Q: What surface does this binder cover? The target is a DUF1488 family protein from an unclassified Caballeronia.

Target sequence: MELPINQPPLRLTKRGVEFSVMRNNQSIACVMKIEALQQFFWLEPSAADQRILRCFLDGRARIFAVAERKTPICSDNSILLTAKDFRRH

Starting 70-residue minibinder: PPRPPASRRDRRRFLRLVRRHSRRGFSPAAIVPVLQRAFTVATFRAVAEALGARSPIEAVEEGLRRLARQ

A: It covers the target's helical Gln39 and Phe40 and the following loop around Trp42, with Arg62, Arg87 and Arg88 nearby. All structures and outcomes here are computed, with binding judged by scoring predicted complexes rather than by measurement. Each design is compared with its parent, the best design so far.

Q: What does S55T do?

A: The binder's loop residue Ser55 rests against target Phe40. Threonine is predicted to be tolerated, scoring about level, so the parent stays. It keeps that contact, suggesting room for an extra methyl group.

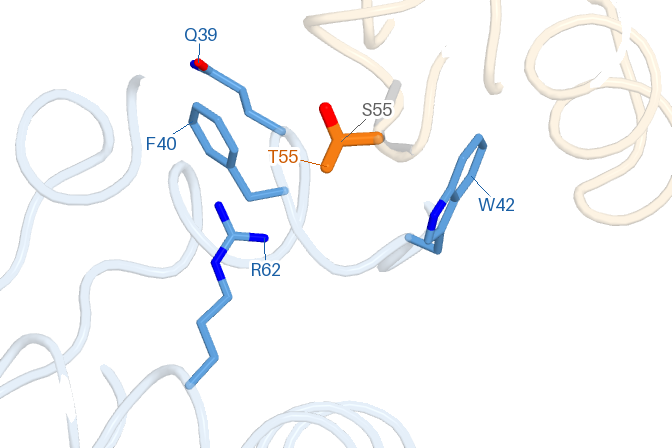
S55T with target Gln39, Phe40, Trp42 and Arg62, showing the old side chain in gray, the new in orange and the target in blue. Here and below, any dashes link polar atoms that lie close in one sampled model; a bond that most other predictions lack is treated as absent in the text.

Q: And I57L?

A: Ile57, in binder helix 4, touches target Gln39 and Phe40 and shares a backbone hydrogen bond with the former. Leucine scores below the parent. No reliable pose emerges, so side-chain shape may matter here beyond hydrophobicity.

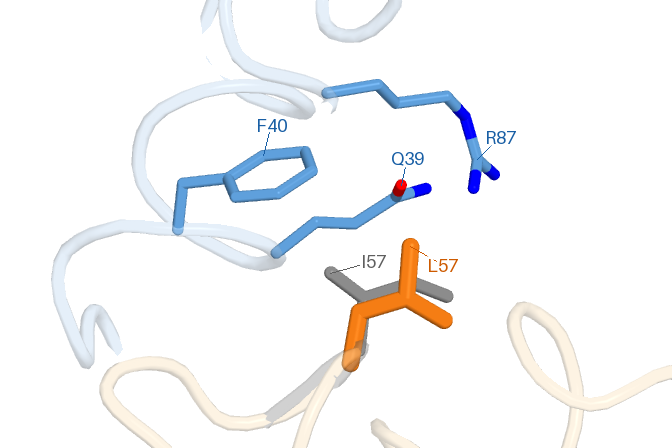
I57L beside target Gln39, Phe40 and Arg87.

Q: What about F44L?

A: Phe44, in binder helix 3, lies against target Trp42. With leucine, the modelled interaction gets weaker. The contact survives, but an aromatic ring probably fits the broad indole better.

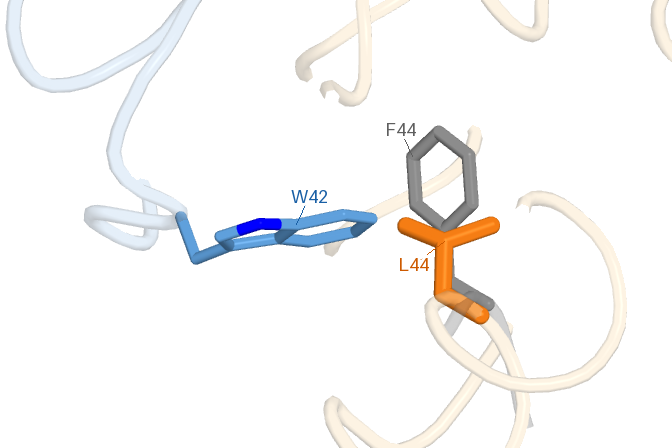
F44L with target Trp42.

Q: How does V32M+F44L+E61V fare?

A: Binder Val32 grazes target Gln38, Phe44 meets target Trp42, and Glu61 forms a salt bridge with target Arg87. The design is inferior by the score. Methionine reaches target Gln38 and Gln39, but leucine hardly meets the tryptophan and the bridge disappears; those losses may outweigh the gain.

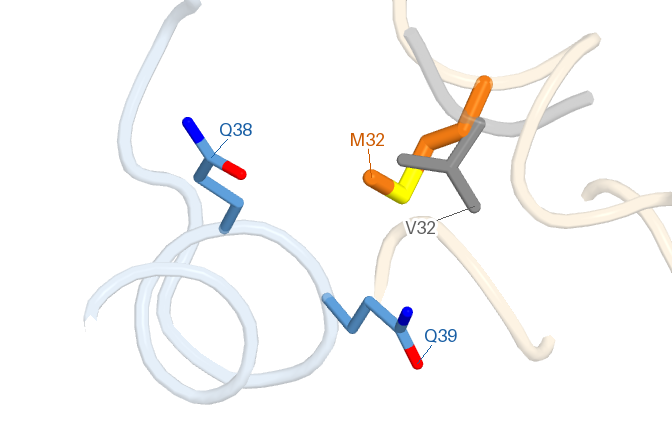
V32M beside target Gln38 and Gln39.

Q: And Q36E+R45L+P56E?

A: Binder Gln36 hydrogen-bonds to the backbone of target Leu43 and touches target Pro45. Binder Arg45 leans on target Trp42, while Pro56 nestles among target Gln39, Phe40 and Trp42. The combination is predicted to be severely damaging, and leaves no dependable pose. Putting a charge against aromatic rings could be costly, though no mutation is isolated.

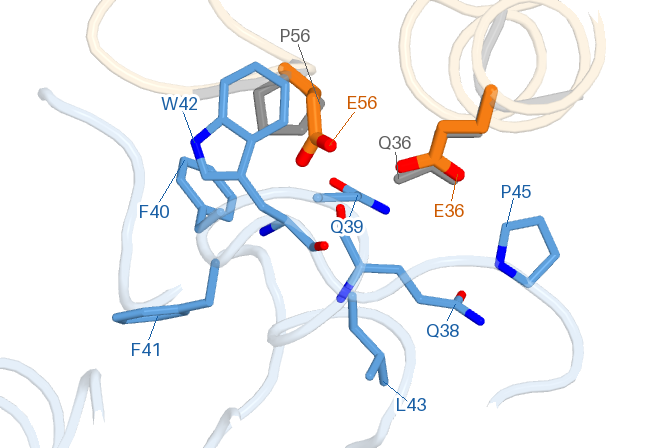
P56E and Q36E overlaid on the parent's pose, near target Gln39, Phe40, Trp42 and Leu43.

Q: What happens with R37K?

A: Arg37, in binder helix 2, has no lasting target contact. The score is essentially unchanged, and the parent stays. Lysine makes none either, which probably explains the indifference.

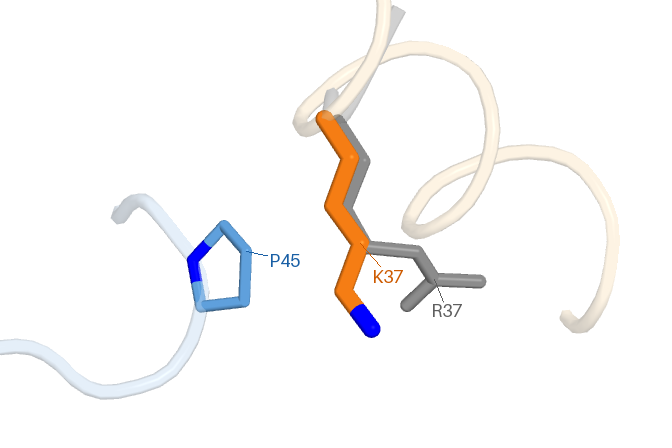
R37K with target Pro45.

Q: And S55K?

A: This replaces the serine against target Phe40, and scores far below the parent. The pose becomes uncertain; a long, charged side chain may not fit there.

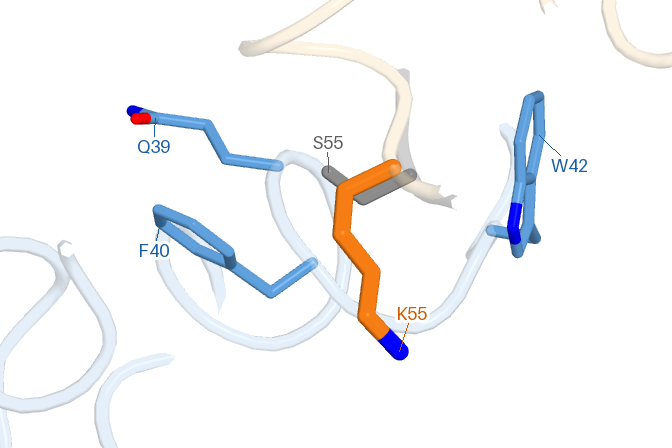
S55K beside target Gln39, Phe40 and Trp42.

Q: What does E58A do?

A: Glu58, in binder helix 4, forms a salt bridge with target Arg88. Alanine is predicted to be damaging. It makes no stable contact, so the lost charge pairing is the likely cost.

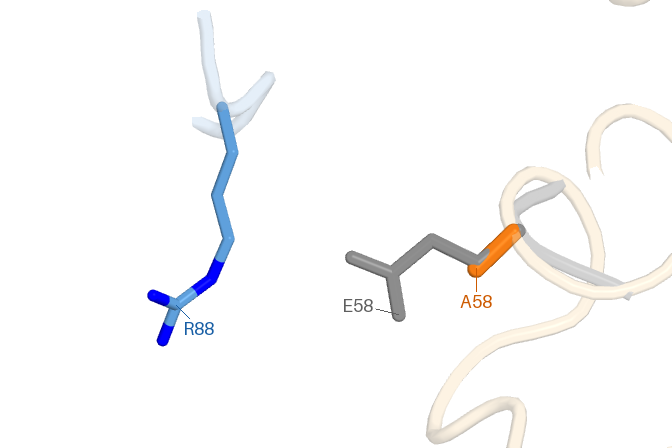
E58A with target Arg88.

Q: How about R45V+R54A+S55T?

A: Binder Arg45 and Ser55 touch target Trp42 and Phe40 respectively, while Arg54 sits near the similarly charged target Arg62. The modelled interaction gets weaker. Both packing contacts persist, and Ala54 gains a backbone hydrogen bond to target Trp42, so the contacts do not explain the decline.

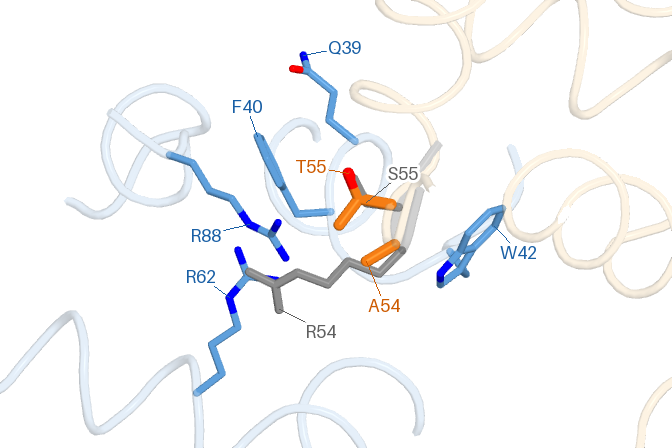
S55T and R54A near target Phe40, Trp42, Arg62 and Arg88.

Q: And P56F?

A: Pro56, early in binder helix 4, contacts target Gln39, Phe40 and Trp42. Phenylalanine scores below it. A backbone hydrogen bond to target Gln39 appears, but the ring packs only against the tryptophan. Binder Phe44 loses that same partner, while Val41 meets target Glu44, suggesting that the bulk shifts the interface.

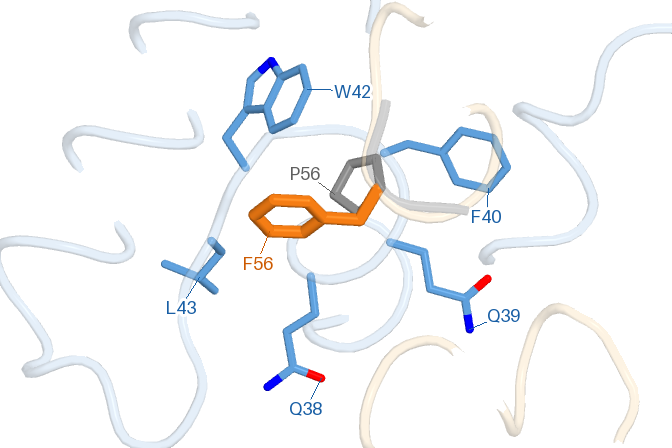
P56F among target Gln38, Gln39, Phe40, Trp42 and Leu43.

Q: What about V32I?

A: Val32, in binder helix 2, only brushes target Gln38. Isoleucine is predicted to be advantageous, and this design becomes the parent. Its extra carbon probably supplies the reach for its new packing against target Gln39, although binder Gln36 loosens from target Pro45.

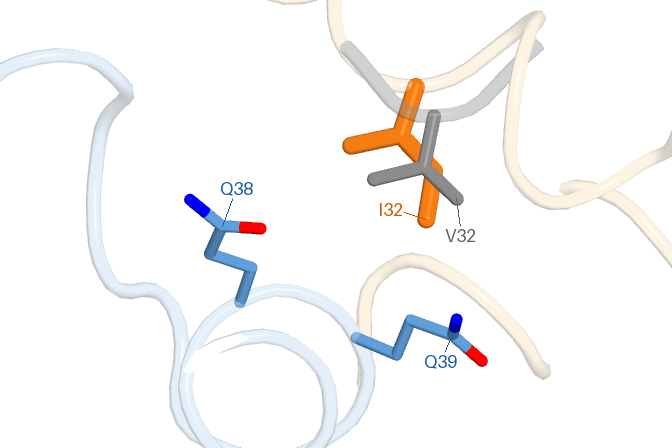
V32I beside target Gln38 and Gln39.

Q: How does R45S+S55Y+E61W fare?

A: The original residues meet target Trp42, Phe40 and Arg87, respectively. This design is far inferior by the score and cannot be placed reliably. Crowding by tyrosine is plausible, but the other mutations could contribute.

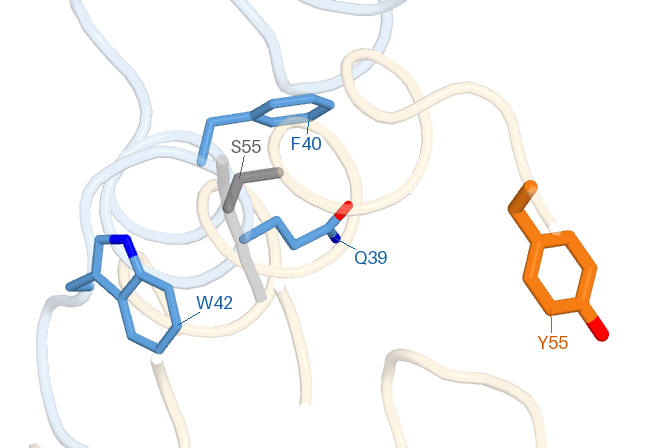
S55Y overlaid on the parent's pose, with target Gln39, Phe40 and Trp42.

Q: And Q36N?

A: In this parent, Gln36 only skims target Leu43, Glu44 and Pro45. Asparagine scores lower. It does pack against the proline, and binder Arg54 now approaches target Arg88, possibly adding repulsion, but the cause is unclear.

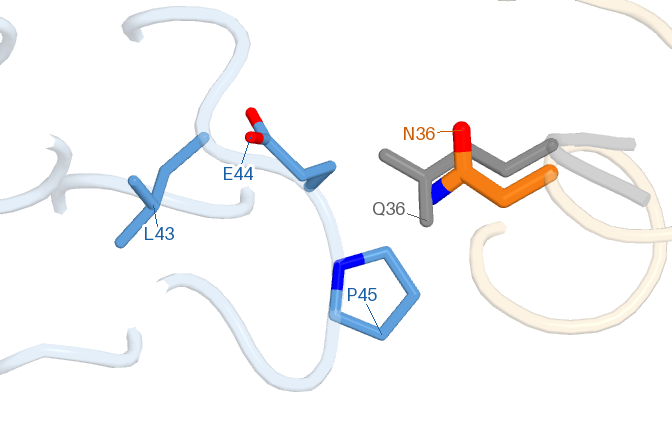
Q36N beside target Leu43, Glu44 and Pro45.

Q: What happens with A29S+R54E+I57F?

A: Binder Ala29 grazes target Gln39. Arg54, near target Arg62, has a backbone hydrogen bond to target Trp42, and Ile57 lies against target Gln39 and Phe40. The modelled interaction gets stronger, and all three mutations carry forward.

Ser29 remains peripheral, while Glu54 keeps the hydrogen bond without the like-charge pairing. Phe57 retains isoleucine's contacts and adds target Arg87, which loses its salt bridge to binder Glu61. Binder Gln36 regains target Pro45. Reduced repulsion and an aromatic ring against arginine may both help, but their contributions cannot be separated.

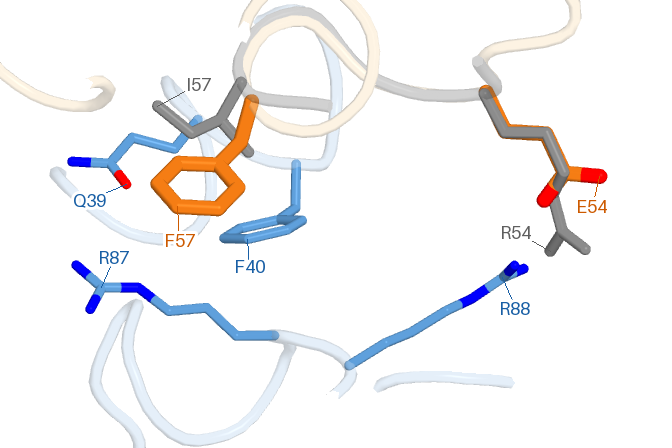
I57F and R54E with target Gln39, Phe40, Arg87 and Arg88.

Q: And F44Q+S55I+F57H?

A: Binder Phe44 meets target Trp42, Ser55 meets target Phe40, and Phe57 spans target Gln39, Phe40 and Arg87. The design scores far below the parent, with no trustworthy pose. Making two hydrophobic contacts polar while enlarging the serine may disrupt packing in several places.

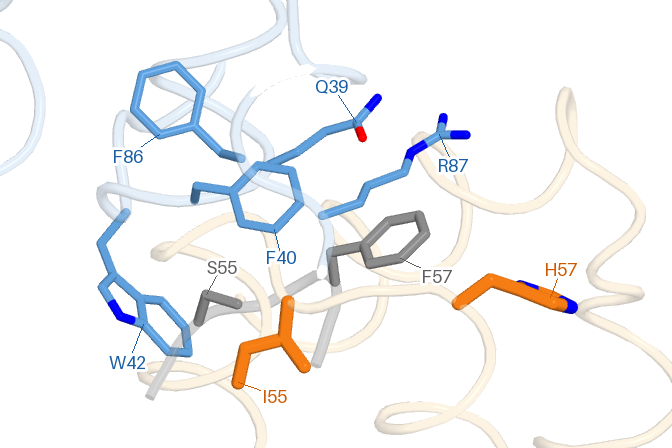
F57H and S55I overlaid on the parent's pose, near target Gln39, Phe40, Trp42 and Arg87.

Q: What does F57V do?

A: It removes the ring lying across target Gln39, Phe40 and Arg87, and the modelled interaction gets much weaker. Valine keeps the backbone hydrogen bond and the first two contacts but misses the arginine. Binder Glu61 recovers its salt bridge while Glu58 loses its own. Valine is probably too small to fill this site.

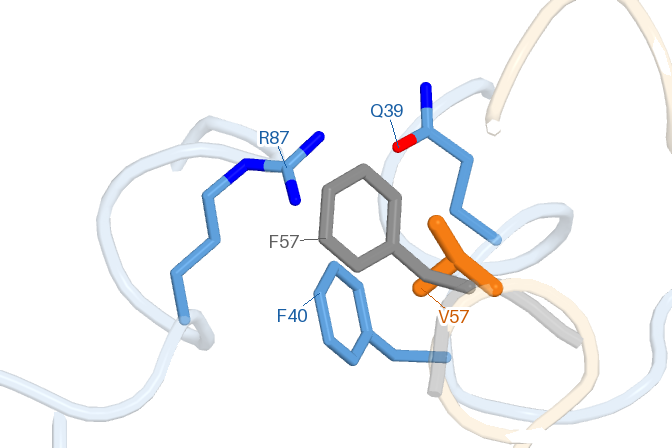
F57V beside target Gln39, Phe40 and Arg87.

Q: How about S55V?

A: Ser55 still rests on target Phe40. Valine is predicted to be severely damaging, and the pose is unresolved. Similarly shaped threonine is tolerated in the starting design, which suggests that the hydroxyl matters, perhaps by capping binder helix 4.

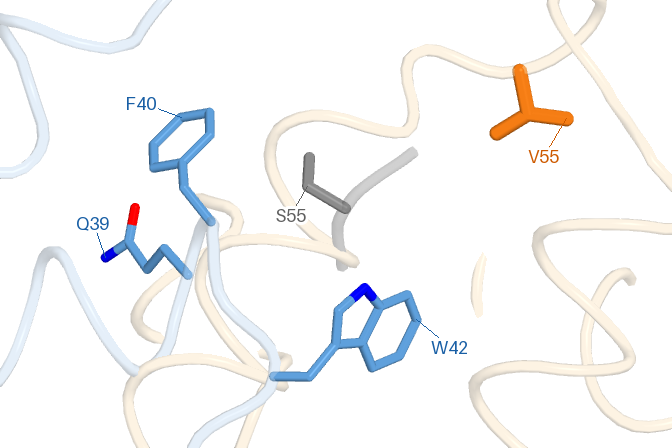
S55V overlaid on the parent's pose, with target Gln39, Phe40 and Trp42.

Q: And Q36Y?

A: Binder Gln36 touches target Pro45. Tyrosine is superior by the score and is kept. It lies along target Leu43, Glu44 and Pro45 and hydrogen-bonds to the target backbone at Gln38 and Leu43. A broad ring tipped with a hydroxyl seems suited to covering this loop while engaging its backbone.

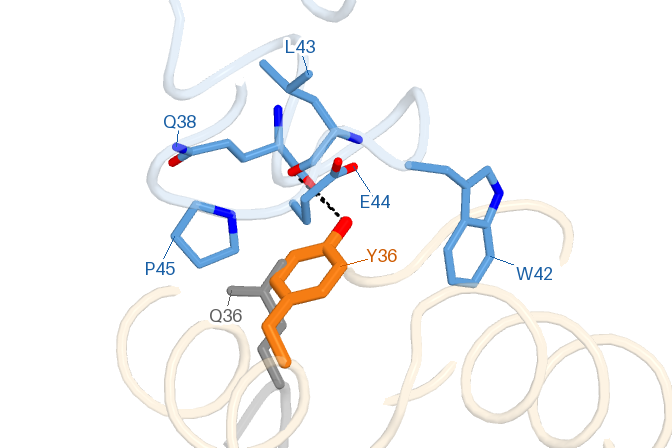
Q36Y among target Gln38, Trp42, Leu43, Glu44 and Pro45.

Q: Which design is best overall?

A: A29S+V32I+Q36Y+R54E+I57F scores far above the start, with a confidently predicted interface.

Its sequence: PPRPPASRRDRRRFLRLVRRHSRRGFSPSAIIPVLYRAFTVATFRAVAEALGAESPFEAVEEGLRRLARQ

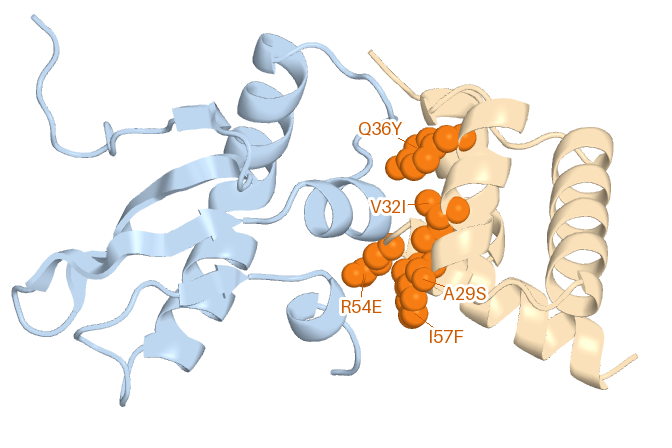
The final complex, with the target pale blue, the binder pale orange and mutated side chains as orange spheres.

Q: What does this target want from a binder?

A: The predictions favor close packing around target Gln39, Phe40 and Trp42. On the binder, that means compact Pro56, aromatic Phe44 against the tryptophan, and Phe57 reaching target Arg87 while its backbone bonds to target Gln39. Binder Arg45 and Ala48 also border the tryptophan, Ile32 supplies hydrophobic reach, and Tyr36 combines loop packing with hydrogen bonds. Position 55 favors a small, hydroxyl-bearing serine or threonine.

Acidic residues near the target's arginines appear useful, with less certainty: Glu54 is never tried alone, and neither starting salt bridge persists in the final model. The predictions disfavor lysine or valine at binder position 55, phenylalanine at 56, leucine or valine at 57, leucine at 44, asparagine at 36 and, in the starting design, alanine at 58.